Point mutations in a nanobody designed against a HIT domain-containing protein

Target, a HIT domain-containing protein from Katanobacteria: MSDVRYNVVTMVDAEDSIKPCGFCKPEVKETQEIIRTQYSRLIYPLAPTIFENVMVIPIRHVSMIEDLTPEEIVDIFEVVKKVHAYFCKFHNTTAYNLFINNGPSSGQHEQHVHFHFFGRSEDEEISPYKKLKSPDKYPVQALSVDELKRRVHLISTRLG

Starting nanobody (VHH), numbered sequentially along the chain, as is the target: QVQLVESGGGLVQAGGSLRLSCAASGFTVGDNNMRWYRQAPGKEREWVAAIRPEGGSTYYADSVKGRFTISRDNAKNTVYLQMNSLKPEDTAVYYCNVKIAIGDYTLKSYWGQGTQVTVSA

A model of the two together, with the target as the first chain:
């Protein structure tokens, strides 16, 4: 369920051995990429759990965190800090969760390292984890292409 | 300089309605998370409602949900609180609030002077 919402563009049923990586497809760059650094990309999800939900990924197609270079690791976490500062400034989120599904058994559906970020605040009406646990009560819907592009553009111009 | 000026408070009978305004200067209302708080005599200030910058999503404390509506007019740089079905327990000074970054991870709260709302039985 949640993996479908994160990368709908590349989901295929019953596909076997060779799948194109969803994150590496050109339409992700066109519609979901907020910023690109030397080693990292910041990606807005197709069906965000909360507005302050983004993904930080390496540019290089790497499936496991253990295969990241030290430079990639540093750059990813520098992006995490920039994202935190952005959401703190514009959304007043002074805390965040950062997590990863690392390896297929954890639920990693795209074999490309991606860290999930949720901005958190004391005045949030409901936590993202409560939404995920109760999808019937708190459905998460895919954004229209226009709204997705609008959010990406807004964040990218403010991140600079 | 950041300034917030509340208005629209007054005396109203239970079941009545009031609309509060918060005129802002020194920052853009549409770019910021705007909030209403209230403080009744002898009680701590409590959060009432919020409106987010992107998409204008709104959030409410349980005690006011369904009765109060927060909105904004970006052209006037003003935030509103429409209060319907007022109860005596809604009696309080109502404050507009914005938190503005003064560092990468540090916010400073700015408050208006407040506007008194009194709901008679």
């Amino acid at each position: 369920m949640s993996d479908v919402r994160y990368n709908v563009v590349t989901m295929v049923d019953a596909e076997d051995s060779i799948k194109p990586c969803g994150f590496c497809k050109p339409e992700v760059k066109e519609t979901q990429e907020i910023i690109r650094t030397q080693y990292s990309r910041l990606i807005y999800p197709l069906a965000p759990t909360i507005f302050e939900n983004v993904m930080v990924i390496p540019i290089r197609h790497v499936s496991m965190i253990e295969d990241l270079t030290p430079e990639e690791i540093v750059d990813i976490f520098e992006v995490v800090k920039k994202v935190h500062a952005y959401f703190c400034k514009f959304h007043n989120t002074t805390a965040y969760n950062l997590f990863i599904n690392n390896g297929p058994s954890s639920g990693q559906h795209e074999q490309h390292v991606h860290f999930h970020f949720f901005g958190r605040s004391e005045d949030e009406e409901i936590s993202p984890y409560k939404k995920l646990k109760s999808p019937d009560k708190y459905p998460v819907q895919a954004l229209s292409v226009d709204e997705l592009k609008r959010r990406v553009h807004l964040i990218s111009t403010r991140l600079g | 300089q950041v300034q917030l000026v509340e208005s629209g408070g007054g005396l109203v009978q239970a079941g009545g309605s009031l609309r509060l305004s918060c005129a802002a200067s020194g920052f853009t209302v549409g770019d910021n998370n705007m909030r209403w708080y209230r403080q009744a005599p002898g009680k701590e200030r409590e959060w009432v409602a919020a409106i987010r910058p992107e998409g204008g999503s709104t959030y409410y404390a349980d005690s006011v949900k369904g009765r109060f509506t927060i909105s904004r007019d970006n052209a006037k740089n003003t935030v509103y609180l429409q209060m319907n079905s007022l109860k005596p327990e809604d009696t309080a000074v109502y404050y507009c609030n914005v938190k503005i970054a003064i560092g990468d991870y540090t916010l400073k709260s700015y408050w208006g002077q407040g506007t008194q709302v009194t709901v008679s039985a």

All structures and binding effects described here were predicted by computation, and none was measured.

1. Y105W was computed to be unfavorable relative to the starting design, which served as the first baseline. Tyr105, in the nanobody's CDR3, had packed against the target's helical residues His84 and Ala85. With tryptophan there, the complex could not be modelled reliably. The larger ring system may have been a poor fit for this stretch of helix.

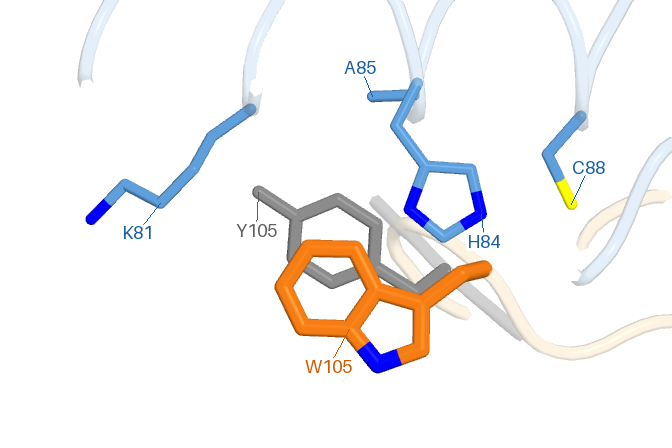
Y105W beside target Lys81, His84, Ala85 and Cys88, with the old side chain in gray, the new one in orange and target residues in blue. Dashes in these pictures mark polar contacts in a single prediction; the text goes by what most predictions agree on, which may be fewer bonds.

2. The Y105F mutant was expected to be a much weaker binder. Phenylalanine kept the ring that had rested on target His84 and Ala85, yet no dependable binding mode emerged. Because only the hydroxyl had been removed, that group appeared to matter, although the packing contacts did not show why.

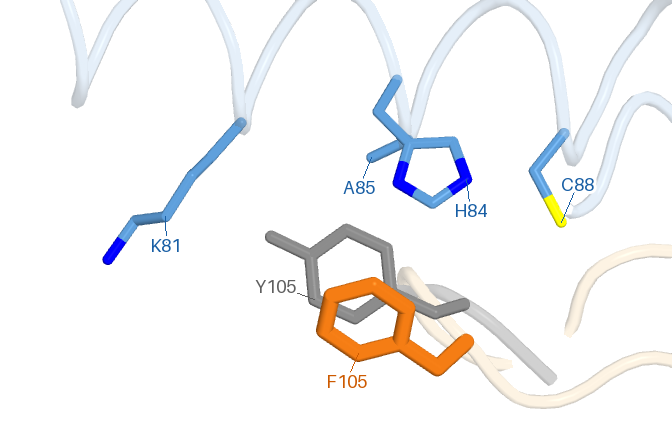
Y105F placed on the baseline pose, with target Lys81, His84, Ala85 and Cys88.

3. R35Y was predicted to be very harmful. Arg35 of CDR1 had packed against and hydrogen-bonded to target Asn92, and had formed a salt bridge with target Asp123. The mutant's placement on the target was uncertain. Tyrosine lacks both the charge and the flexibility of arginine, and probably could not serve these two loop residues at once.

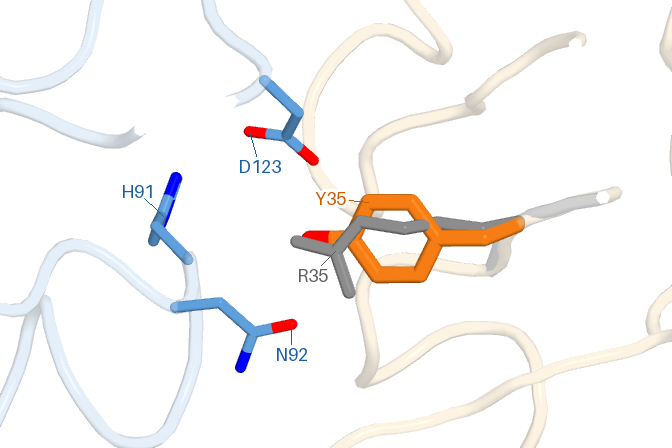
R35Y placed on the baseline pose, with target His91, Asn92 and Asp123.

4. By the score, L107I was far inferior to the baseline. Leu107 of CDR3 had lain against target Cys88, Asn92 and Thr94, whereas the isoleucine mutant had no well-defined docking position. The two side chains are equally large and similarly hydrophobic but branch at different carbons, which suggested a site sensitive to shape.

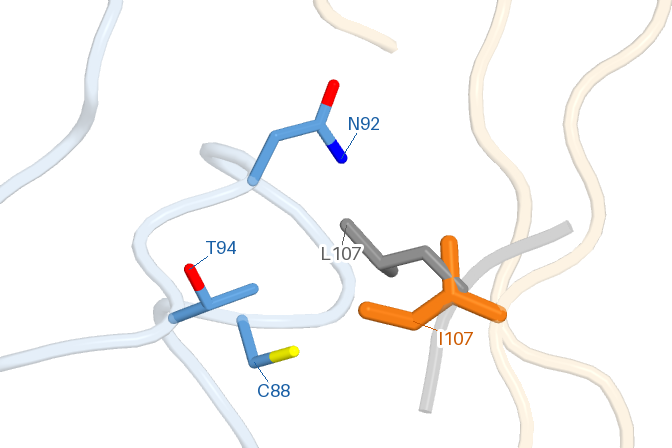
L107I placed on the baseline pose, with target Cys88, Asn92 and Thr94.

5. G55S was computed to be favorable and became the baseline. Gly55 of CDR2 had only grazed target Arg150, and serine lightly touched both Arg150 and Phe51. The neighboring nanobody residue, Glu54, gained packing against target Arg158 and lost it against Phe51. Serine allows less backbone freedom than glycine and may have settled the loop, since its own contacts seemed too faint to explain the gain.

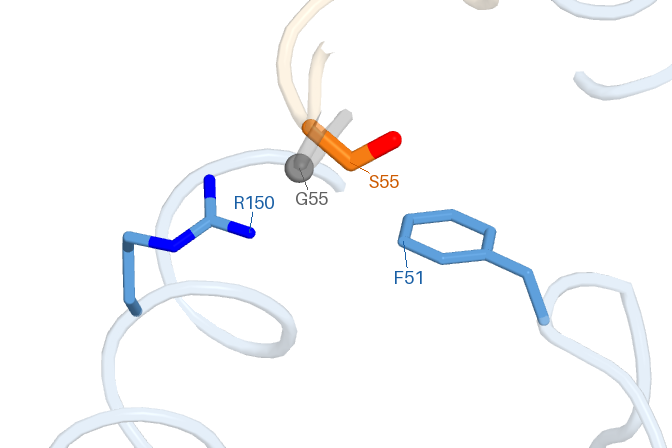
G55S with target Phe51 and Arg150.

6. Y105D was predicted to be highly harmful. The tyrosine's packing on target His84 and Ala85 gave way to a complex that could not be placed with confidence. Aspartate is short, charged and costly to remove from water, so it was probably ill suited to covering the helix surface.

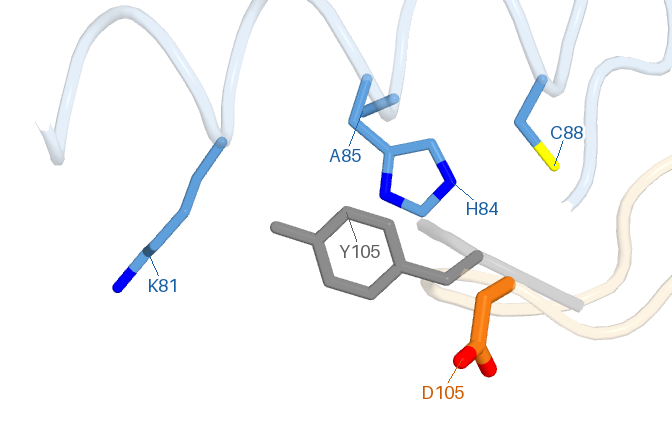
Y105D placed on the baseline pose, with target Lys81, His84, Ala85 and Cys88.

7. With Y105L, the nanobody was expected to be a far weaker binder. Leucine offered a nonpolar side chain to target His84 and Ala85 in place of the phenol ring, but no reliable arrangement of the two proteins was found. Hydrophobic character alone was apparently insufficient at this position.

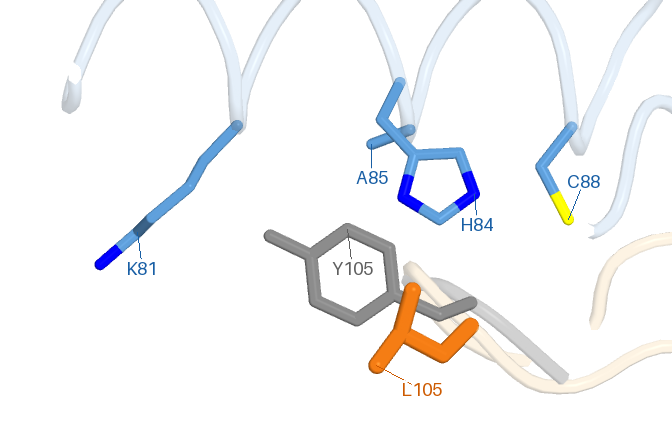
Y105L placed on the baseline pose, with target Lys81, His84, Ala85 and Cys88.

8. D31Y was computed to be strongly unfavorable. Asp31 of CDR1 had formed a salt bridge with Arg158, on a helix near the target's C terminus, and the mutant's binding mode was left unresolved. An aromatic ring can stack on arginine but cannot balance its charge, so the loss of the ion pair was a plausible cause.

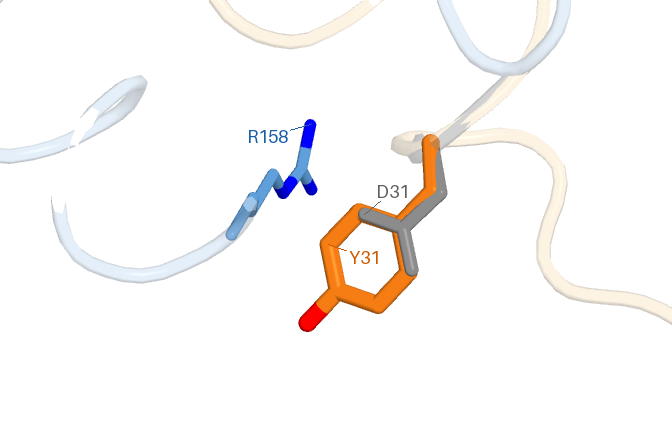
D31Y placed on the baseline pose, with target Arg158.

9. The Y105I mutant was markedly inferior by the score. No trustworthy model of the complex was obtained once isoleucine replaced the ring lying on target His84 and Ala85. Like leucine, it lacked the flat face, reach and polar tip of tyrosine, any of which the site may have required.

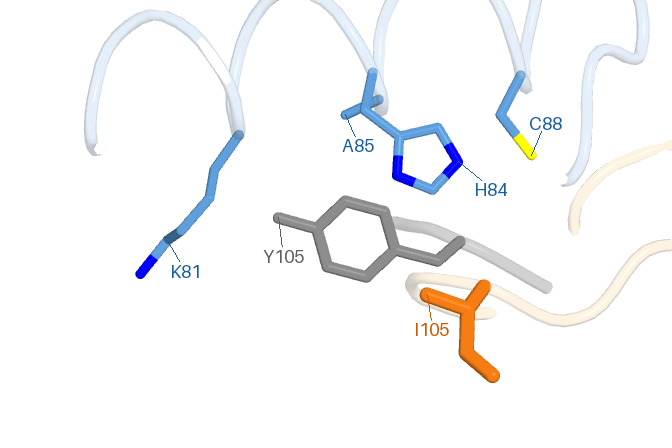
Y105I placed on the baseline pose, with target Lys81, His84, Ala85 and Cys88.

10. N33P was predicted to be helpful, and the baseline became G55S/N33P. Asn33 of CDR1 had made only glancing contact with target Phe90, His91 and Asn92, where a helix ends in a loop. Proline packed against all of them, and nanobody Arg52 gained a salt bridge with target Glu52. The compact, nonpolar ring probably fitted this surface better than an amide did, and may also have stiffened CDR1.

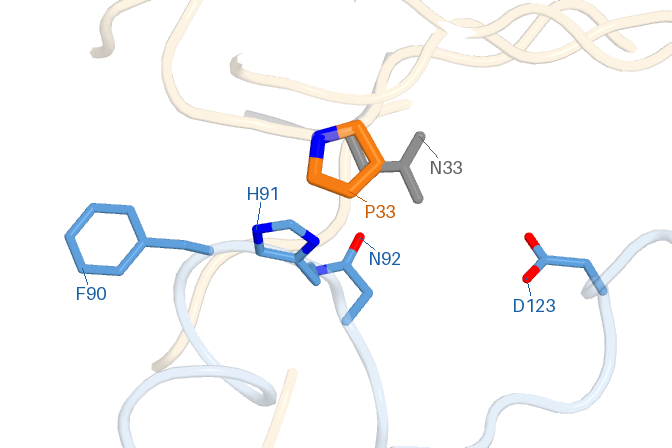
N33P with target Phe90, His91, Asn92 and Asp123.

11. Y105E was computed to be highly unfavorable. In this baseline, Tyr105 donated a hydrogen bond to the backbone of target Lys81 as well as packing on His84 and Ala85. The glutamate mutant could not be docked with any certainty. A charged carboxylate cannot donate to a backbone carbonyl and offers little packing surface, which may account for the result.

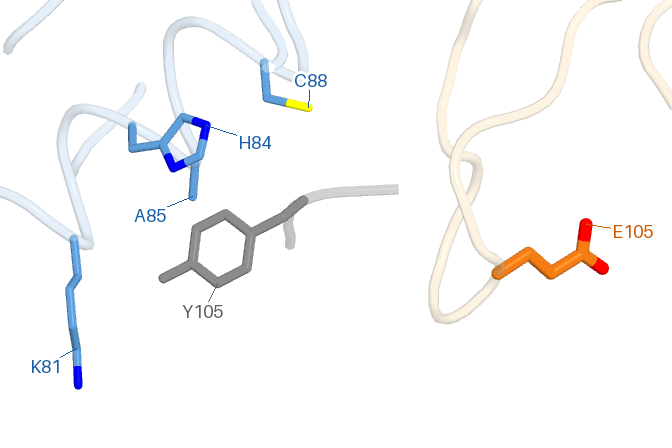
Y105E placed on the baseline pose, with target Lys81, His84, Ala85 and Cys88.

12. Y105F, now made in the G55S/N33P baseline, was again expected to give a much weaker binder. The position of the nanobody was once more poorly determined. Phenylalanine could in principle cover target His84 and Ala85, but it had no hydroxyl for the Lys81 backbone. That hydrogen bond offered a likely reason why even the closest analogue of tyrosine was not tolerated.

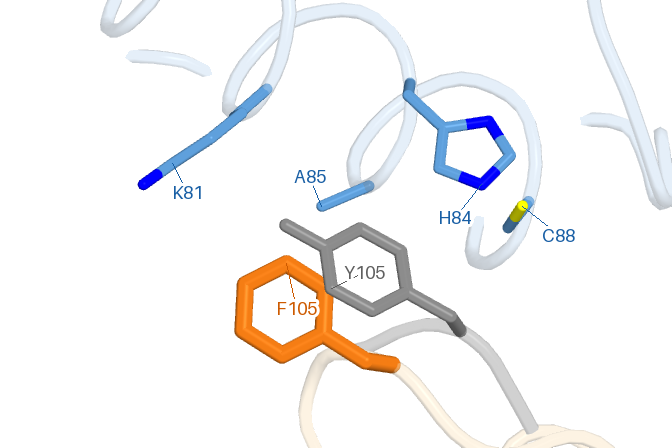
Y105F with target Lys81, His84, Ala85 and Cys88.

13. D104Y was predicted to be very harmful. Asp104 of CDR3 had brushed target Ala85 and Cys88, and tyrosine kept only a marginal contact with Cys88. Elsewhere, nanobody Lys99 gained a salt bridge with target Asp123, but framework Lys65 lost its salt bridge with target Glu125, and nanobody Tyr105 lost its hydrogen bond to the Lys81 backbone. The bulky ring seemed to have disturbed its neighbor without finding useful packing of its own.

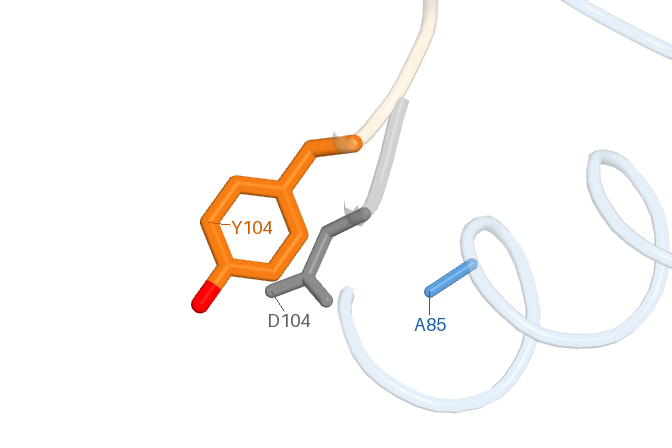
D104Y with target Ala85.

14. N32Y was superior by the score and was carried forward, making G55S/N33P/N32Y the baseline. Asn32 of CDR1 had only skimmed target Lys89 and Phe90, whereas tyrosine packed against Phe90. Nanobody Pro33 gave up its own packing on Phe90, and the salt bridge from framework Lys65 to target Glu125 was lost. Contact between the two aromatic residues apparently outweighed these losses.

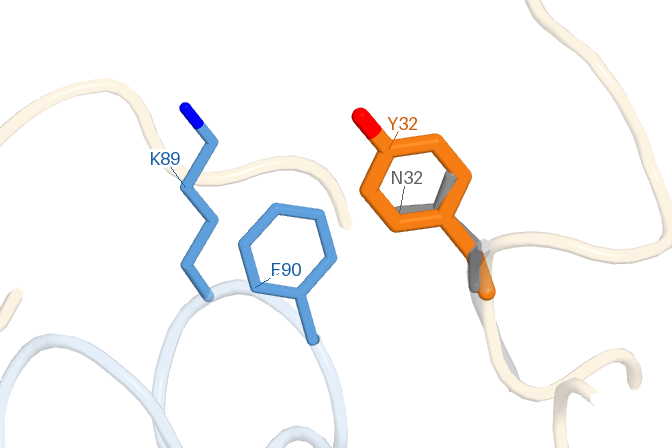
N32Y with target Lys89 and Phe90.

15. The E54G mutant was expected to be a far weaker binder. Glu54 of CDR2 had packed on target Leu154 and formed a salt bridge with Arg158, while glycine made no persistent contact. Nanobody Tyr32 also lost its packing on target Phe90, as did Leu107 on target Thr94. These wider losses suggested that the glutamate, with its aliphatic stem and charged tip, helped to hold the whole nanobody in position.

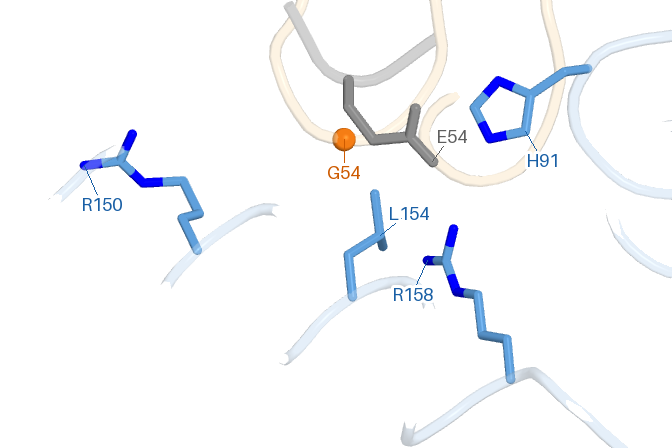
E54G with target His91, Arg150, Leu154 and Arg158.

16. Y59R was predicted to be harmless but no improvement, and the baseline retained tyrosine. Like Tyr59 of CDR2, the arginine hydrogen-bonded to the backbone of target Asp123 and packed on Glu125. Nanobody Arg52 gained packing against target Phe51. A long side chain able to donate a hydrogen bond appeared to be enough here, and the positive charge brought no evident benefit despite the acidic target loop.

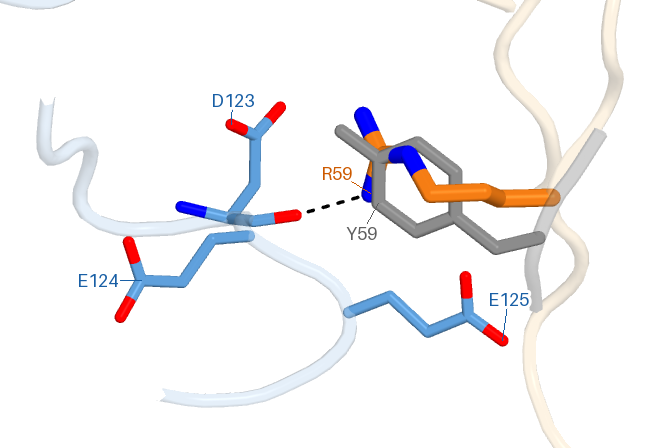
Y59R with target Asp123, Glu124 and Glu125.

17. P33S was computed to be strongly unfavorable. Pro33 had packed on target His91 and Asn92, and with serine the complex was no longer convincingly modelled. Serine, like the original asparagine, is polar and leaves the backbone freer. Both comparisons therefore pointed to proline's nonpolar ring, its rigidity or both as the useful feature.

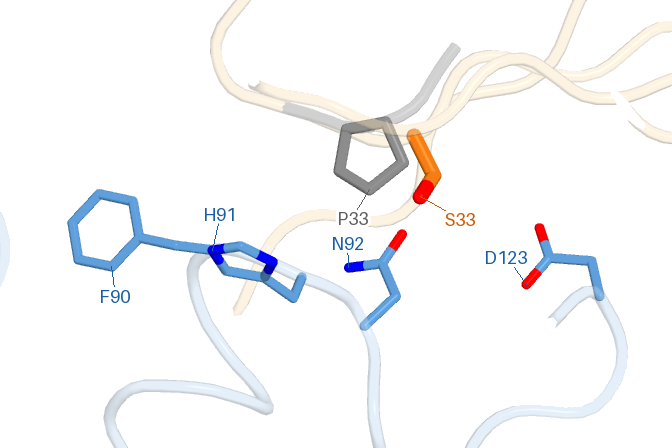
P33S placed on the baseline pose, with target Phe90, His91, Asn92 and Asp123.

18. L107Y proved far inferior by the score. Leucine had packed against target Cys88, Asn92 and Thr94, and the tyrosine mutant settled into no credible binding mode. Together with the isoleucine result, this suggested a site matched to leucine's shape, with little tolerance for either a large ring or branching near the backbone.

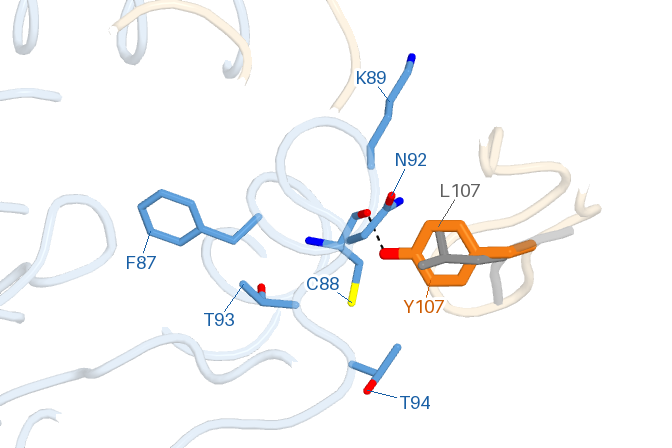
L107Y placed on the baseline pose, with target Phe87, Cys88, Lys89, Asn92, Thr93 and Thr94.

The best design overall was N32Y/N33P/G55S. It was expected to be a much stronger binder than the starting nanobody, and its interface was modelled with confidence.

Final sequence: QVQLVESGGGLVQAGGSLRLSCAASGFTVGDYPMRWYRQAPGKEREWVAAIRPESGSTYYADSVKGRFTISRDNAKNTVYLQMNSLKPEDTAVYYCNVKIAIGDYTLKSYWGQGTQVTVSA

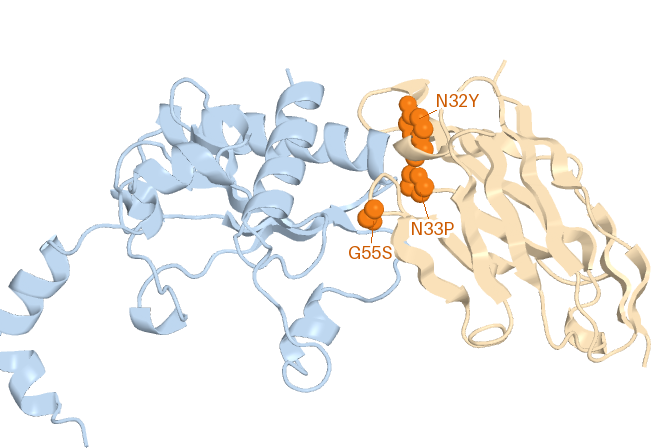
The final complex, with the target in pale blue, the nanobody in pale orange and the side chains that differ from the start as orange spheres.

Against this target, the predictions favored close packing along the surface from Lys81 to Thr94, flanked by complementary charges. In CDR3, they favored Tyr105, with its ring on target His84 and Ala85 and a hydrogen bond to the Lys81 backbone, and Leu107 against target Cys88, Asn92 and Thr94. In CDR1, they favored an aromatic Tyr32 on target Phe90, a rigid Pro33 on His91 and Asn92, and a basic Arg35 linking Asn92 and Asp123. Target Arg158 was best met by the acidic Asp31 and Glu54, the latter also resting on Leu154. Serine was preferred to glycine at nanobody position 55, while position 59 accepted either tyrosine or arginine. Nanobody Arg52, Pro53, Lys99 and Ala101 contacted target Glu125, His91, Asn92 and Lys89, respectively, but were not varied.

The predictions argued against removing the charges at nanobody positions 31, 35 and 54, placing a small polar residue at 33, or adding a bulky ring at 104. They also disfavored every replacement tried for Tyr105 and Leu107, even those as conservative as phenylalanine and isoleucine. The computed gains all came from positions that had made only faint contact with the target and lay next to established salt bridges or other contacts.